Side-chain swaps in a minibinder against a bacterial DUF5069 protein

The target was a bacterial DUF5069 domain-containing protein, possibly one domain of a longer chain. Its site was a mostly helical surface with adjoining loops, mixing hydrophobic and charged side chains.

Target sequence: MAYPRSPRDQERDMYYFPRMTDKIRLHLKGELDEDYLEQFGNGFDGRCCAFLKVDHADVIAQVKAGKSDTEVLTWCFESGHSATEDDILMFNAFMSKRGWRDDTSDYIAEIKARNNISDRDDIQTFFDLIEADEERI

Starting binder, 68 residues with two helices joined by a loop: SLKQYSKQDLIDMAVDKALGEFKKEVKSYPGFDKSNPKDYKFYKKLEQKYFDKVVAGFYKLLSKRDAE

All structures and binding outcomes here came from computation, and none was measured. Every swap was in the binder, and each round was built on and compared with the best design so far.

Round 1 combined p.Tyr59Leu and p.Leu62Phe in the second helix. Tyr59 had hydrogen-bonded to target Thr84 and Asp87 and rested against Asp86, which Leu62 only grazed. Predicted binding was far weaker, and the pair was dropped. No reliable complex emerged. Leucine cannot make the tyrosine's hydrogen bonds, a plausible cause, although the bulkier Phe62 may have contributed.

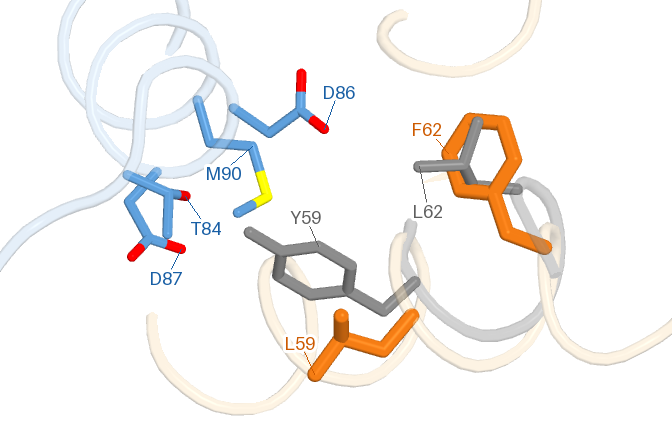
The p.Tyr59Leu and p.Leu62Phe variant laid onto the earlier pose near target Thr84, Asp86, Asp87 and Met90, with old side chains gray, new ones orange and target residues blue. The close-ups each come from a single predicted structure, whose polar contacts are dashed; the discussion ignores those that don't recur across predictions.

Round 2 introduced p.Lys7Pro in the first helix, where the lysine had formed a salt bridge with target Asp86 and lain against Leu89. The variant was expected to be a much weaker binder and was discarded. Its placement on the target was uncertain. Proline removed the positive charge and also constrained the backbone, and either could have mattered.

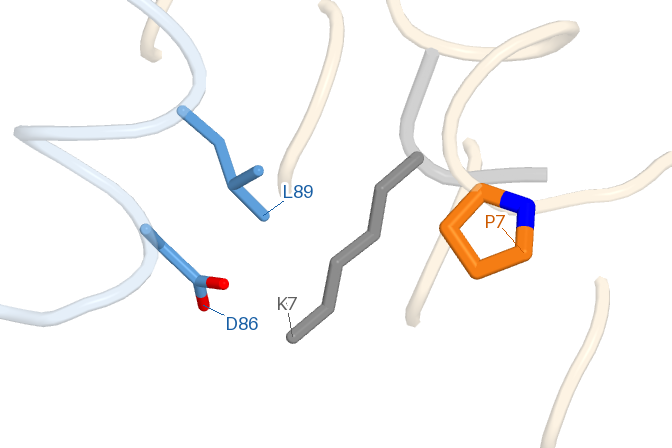
The p.Lys7Pro swap beside target Asp86 and Leu89.

In round 3, p.Phe51Pro replaced a second-helix ring that had leaned on target Phe94. It underperformed badly in silico and was not kept. The binder found no dependable position, probably because proline, lacking a backbone amide hydrogen, disrupted the middle of the helix.

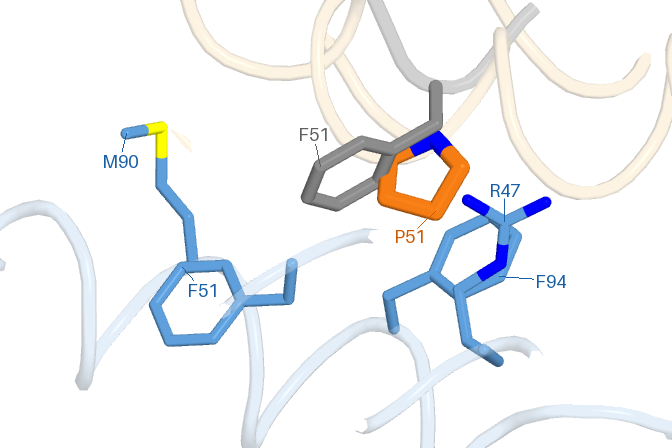
The p.Phe51Pro variant laid onto the earlier pose near target Arg47, Phe51, Met90 and Phe94.

Round 4 paired p.Tyr50Phe with p.Phe58Leu, both in the second helix. Tyr50 had contacted target Phe94, while Phe58 had covered Asp86 and Met90. Together the swaps were expected to reduce affinity sharply and were rejected. No trustworthy complex was obtained. Leucine may have covered Met90 less well than a ring, but the lost Tyr50 hydroxyl could not be excluded.

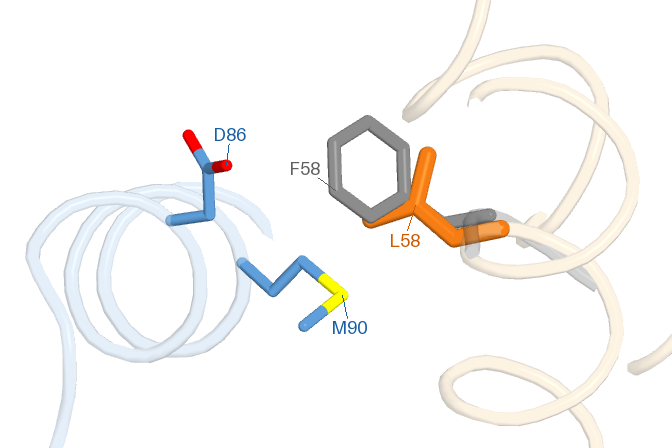
The p.Phe58Leu swap laid onto the earlier pose beside target Asp86 and Met90.

Round 5 brought p.Ile11Ala in the first helix and p.Pro37Glu in the second. Ile11 had nestled against target Leu89, Met90 and Ala93, whereas Pro37 had no lasting target contact. This variant outperformed the start in silico and became the best design so far. Ala11 retained Met90, binder Val15 reached target Ala93 and Lys97, and the salt bridge to Lys97 passed from binder Asp12 to Asp16. A smaller residue may have let the helix settle differently, though Glu37, still without a target partner, could have helped the fold.

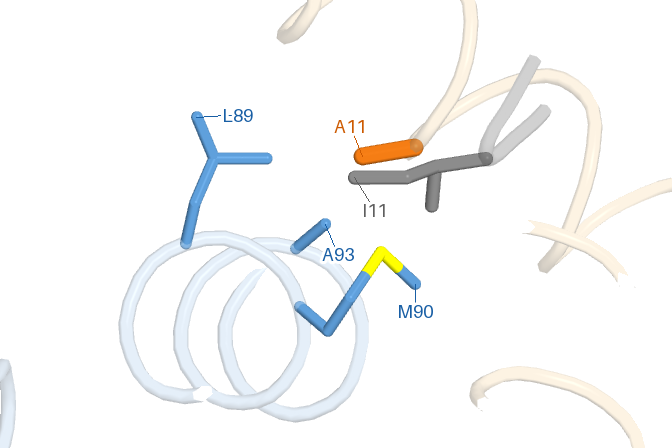
The p.Ile11Ala swap beside target Leu89, Met90 and Ala93.

Round 6 tested p.Phe58Asn alone, replacing the ring that lay over target Asp86 and Met90. Predicted binding was much weaker, so phenylalanine stayed. Asn58 held no consistent contact with the target, suggesting that a short polar side chain could neither reach nor cover the greasy methionine.

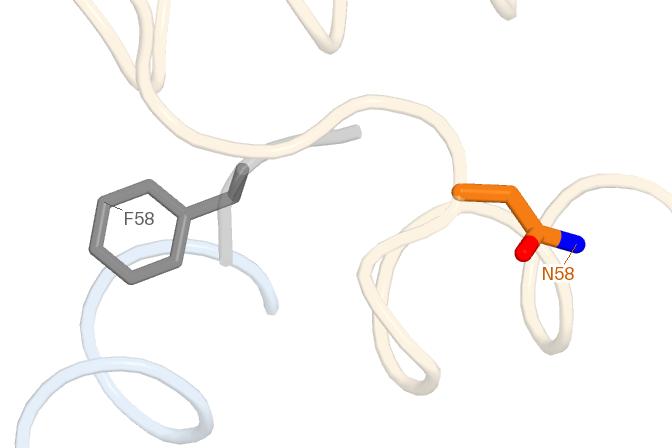
The p.Phe58Asn swap, with the old binder laid onto the new pose and no target residue near enough to draw.

In round 7, p.Gln8Ile altered a first-helix residue that only brushed target Leu89 and Ala93. Expected affinity was about the same, and the swap was not adopted. Ile8 merely skimmed Leu89, apparently too peripheral for its hydrophobicity to count.

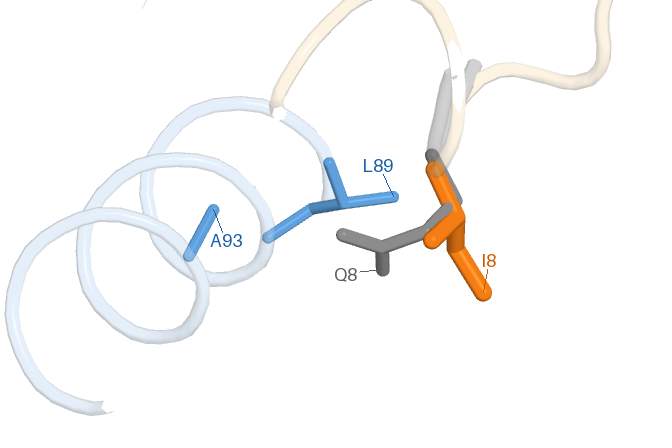
The p.Gln8Ile swap near target Leu89 and Ala93.

Round 8 joined p.Ala11Tyr to p.Leu62Ile. Ala11 had sat against target Met90, and Leu62 had scarcely reached Asp86. The variant was expected to be a far weaker binder and was set aside. Tyr11 spread across target Met90, Ala93, Phe94 and Lys97, but the binder shifted, losing the Val15 contacts and the Asp16 salt bridge. Ile62 still hardly met Asp86. The large ring probably displaced the first helix, although its effect was not isolated.

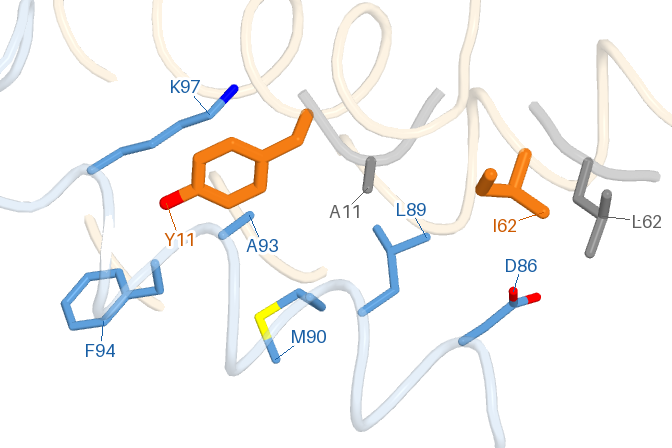
The p.Ala11Tyr and p.Leu62Ile swaps with target Asp86, Leu89, Met90, Ala93, Phe94 and Lys97.

Round 9 made p.Phe58Tyr, adding a hydroxyl to the ring over target Asp86 and Met90. The swap was expected to enhance affinity and was carried forward. Tyr58 preserved both contacts and gained a hydrogen bond to Asp86. Elsewhere, binder Val15 reached target Phe94, while binder Glu47 lost its salt bridge to target Arg47. Tyrosine likely suited this boundary by offering a ring to the methionine and a donor to the carboxylate.

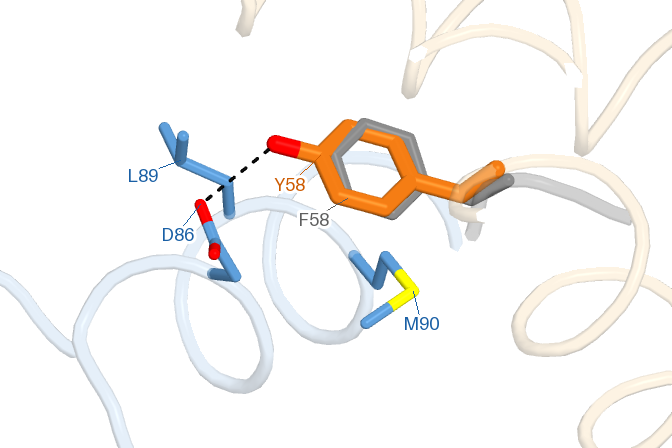
The p.Phe58Tyr swap beside target Asp86, Leu89 and Met90.

Round 10 combined p.Phe22Met in the first helix with p.Val54Met in the second. Phe22 had rested on target Asp103, and Val54 on Met90 and Phe94. Predicted binding was stronger, making this the best design so far. Met54 kept the valine's partners, Met22 only grazed target Arg98 and Asp103, and binder Leu19 gained contact with Phe94 and Arg98. Flexible methionines may have fitted the hydrophobic patch better or made room for Leu19, but neither swap could be credited alone.

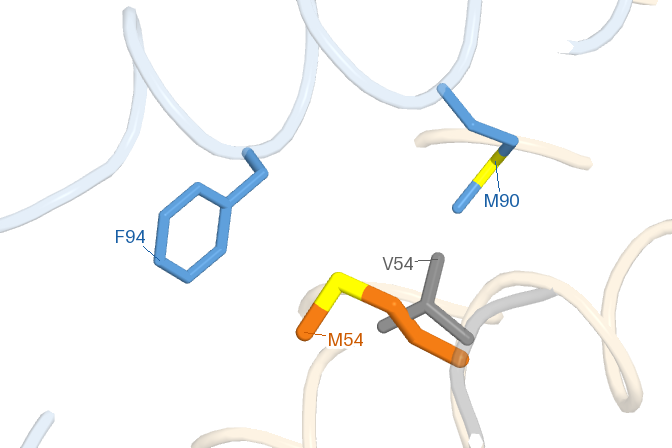
The p.Val54Met swap beside target Met90 and Phe94.

In round 11, p.Leu62Ala shortened a side chain that had lightly touched target Asp86. The variant performed about equally in silico and was not retained. Ala62 made no persistent target contact, so the leucine had probably contributed little.

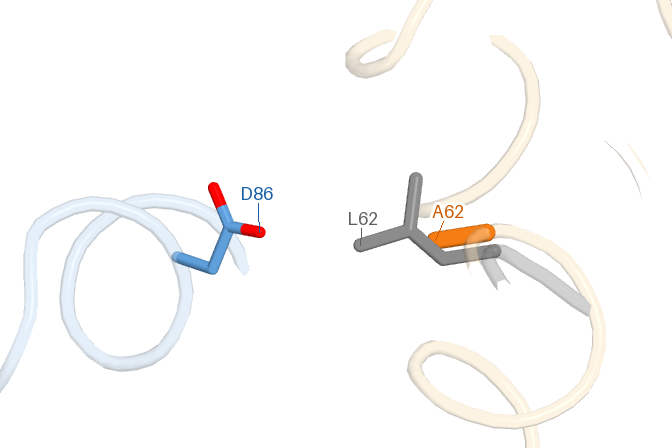
The p.Leu62Ala swap near target Asp86.

Round 12 paired p.Leu19Gln with p.Val55Asn. Leu19 had lain against target Phe94, Arg98 and Asp102, and Val55 against Met90. Predicted binding was essentially unchanged, and neither swap was kept. Gln19 retained only Asp102, Asn55 still met Met90, and binder Lys34 lost its salt bridge to target Asp103. The contacts did not explain why these losses were tolerated.

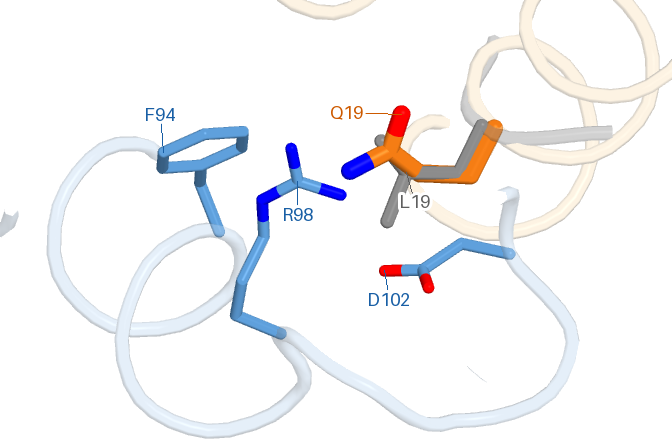
The p.Leu19Gln swap near target Phe94, Arg98 and Asp102.

Round 13 tried p.Phe51Ile, at a binder ring that by then met the target's own Phe51, Phe91 and Phe94. The variant was expected to be a comparable binder and was passed over. Ile51 contacted target Arg47 and Phe94, and the binder's Lys34 salt bridge again disappeared. A hydrophobic side chain compatible with a helix seemed sufficient here, pointing to backbone disruption as the trouble with proline.

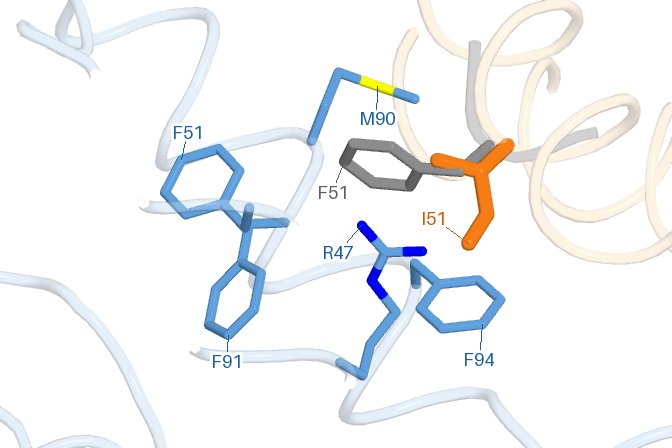
The p.Phe51Ile swap among target Arg47, Phe51, Met90, Phe91 and Phe94.

Round 14 made p.Ser63Glu, late in the second helix, where the serine had no regular target contact. Expected affinity stayed about level, and serine remained. Glu63 also found no partner, presumably leaving its charge in solvent.

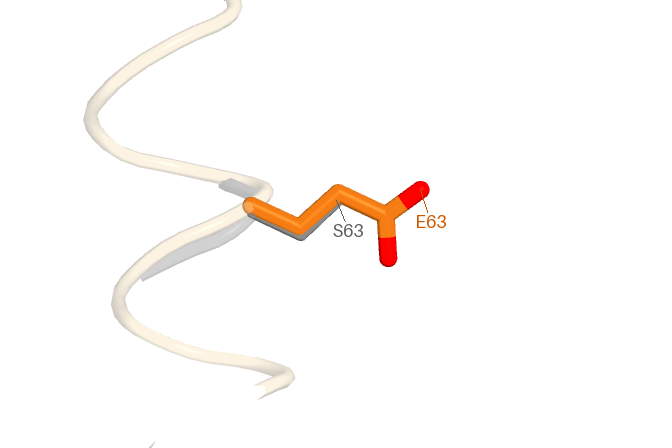
The p.Ser63Glu swap, with no target residue near enough to draw.

Round 15 combined p.Asp16Thr and p.Val26Ile in the first helix. Asp16 had formed a salt bridge with target Lys97, and Val26 had touched Asp103. In silico the variant roughly matched the best design so far, which stood. Thr16 barely reached Lys97, while Ile26 kept the Asp103 contact. The salt bridge may have been worth little, unless isoleucine offset its loss.

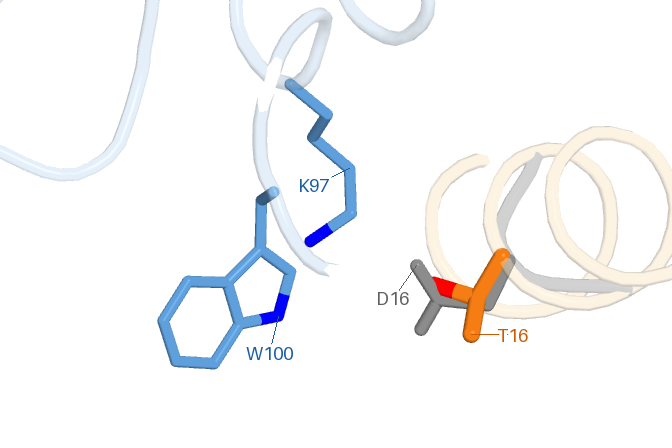
The p.Asp16Thr swap near target Lys97 and Trp100.

Round 16 joined p.Val26Pro to p.Lys34Met. Both old residues had engaged target Asp103, Val26 by close contact and Lys34, from the binder's loop, by a salt bridge. The pair was expected to reduce affinity greatly and was dropped. No credible complex was obtained. Because that salt bridge had vanished without evident cost in rounds 12 and 13, proline in the helix was the likelier cause, though the swaps were not separated.

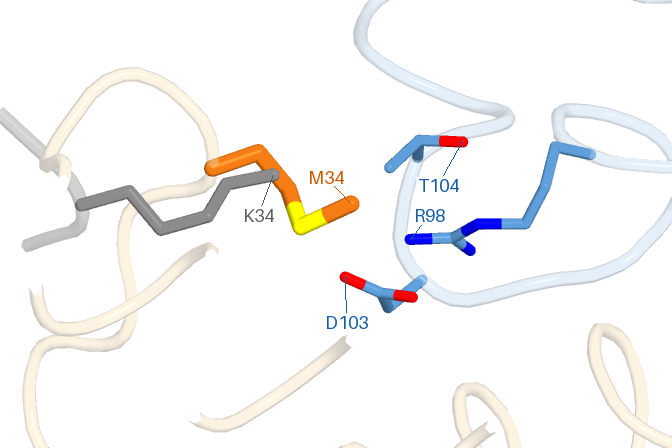
The p.Lys34Met swap laid onto the earlier pose near target Arg98, Asp103 and Thr104.

The best design overall came from round 10 and carried p.Ile11Ala, p.Phe22Met, p.Pro37Glu, p.Val54Met and p.Phe58Tyr. Its interface was modelled with confidence, and its predicted binding was far stronger than that of the start.

Final sequence: SLKQYSKQDLADMAVDKALGEMKKEVKSYPGFDKSNEKDYKFYKKLEQKYFDKMVAGYYKLLSKRDAE

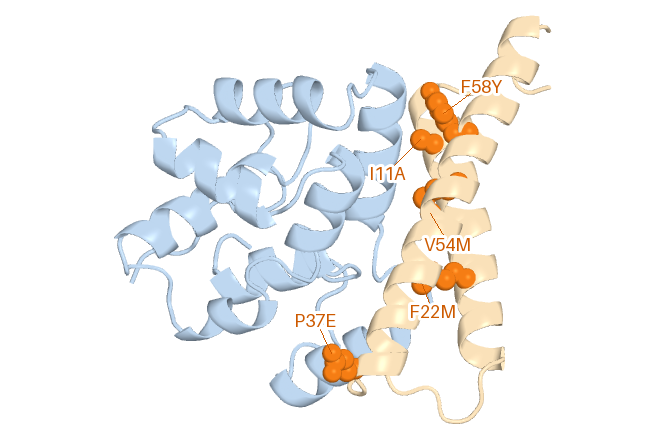
The whole final complex, with the target pale blue, the binder pale orange and side chains that differ from the start as orange spheres.

Overall, the predictions favored hydrophobic cover for target Met90 and Phe94, bordered by polar partners for Asp86 and Asp87. The clearest preference was at binder position 58, where an aromatic ring bearing a hydroxyl served both Met90 and Asp86. The favored design also had Lys7 paired with target Asp86, Tyr59 hydrogen-bonded to Thr84 and Asp87, and a hydrophobic residue at position 51, where phenylalanine or isoleucine sufficed. A small residue at position 11 and methionines at 22 and 54 were favored only as parts of paired swaps. Binder Tyr43, Glu47 and Gln48 supplied polar contacts to target Arg98, Asp103 and Arg47, but were never varied. Binder positions 8, 62 and 63 offered little gain with the residues tried. The predictions argued against new prolines in the helices and a short polar residue at 58 and, less directly, against bulk at 11 or leucine in place of Tyr59.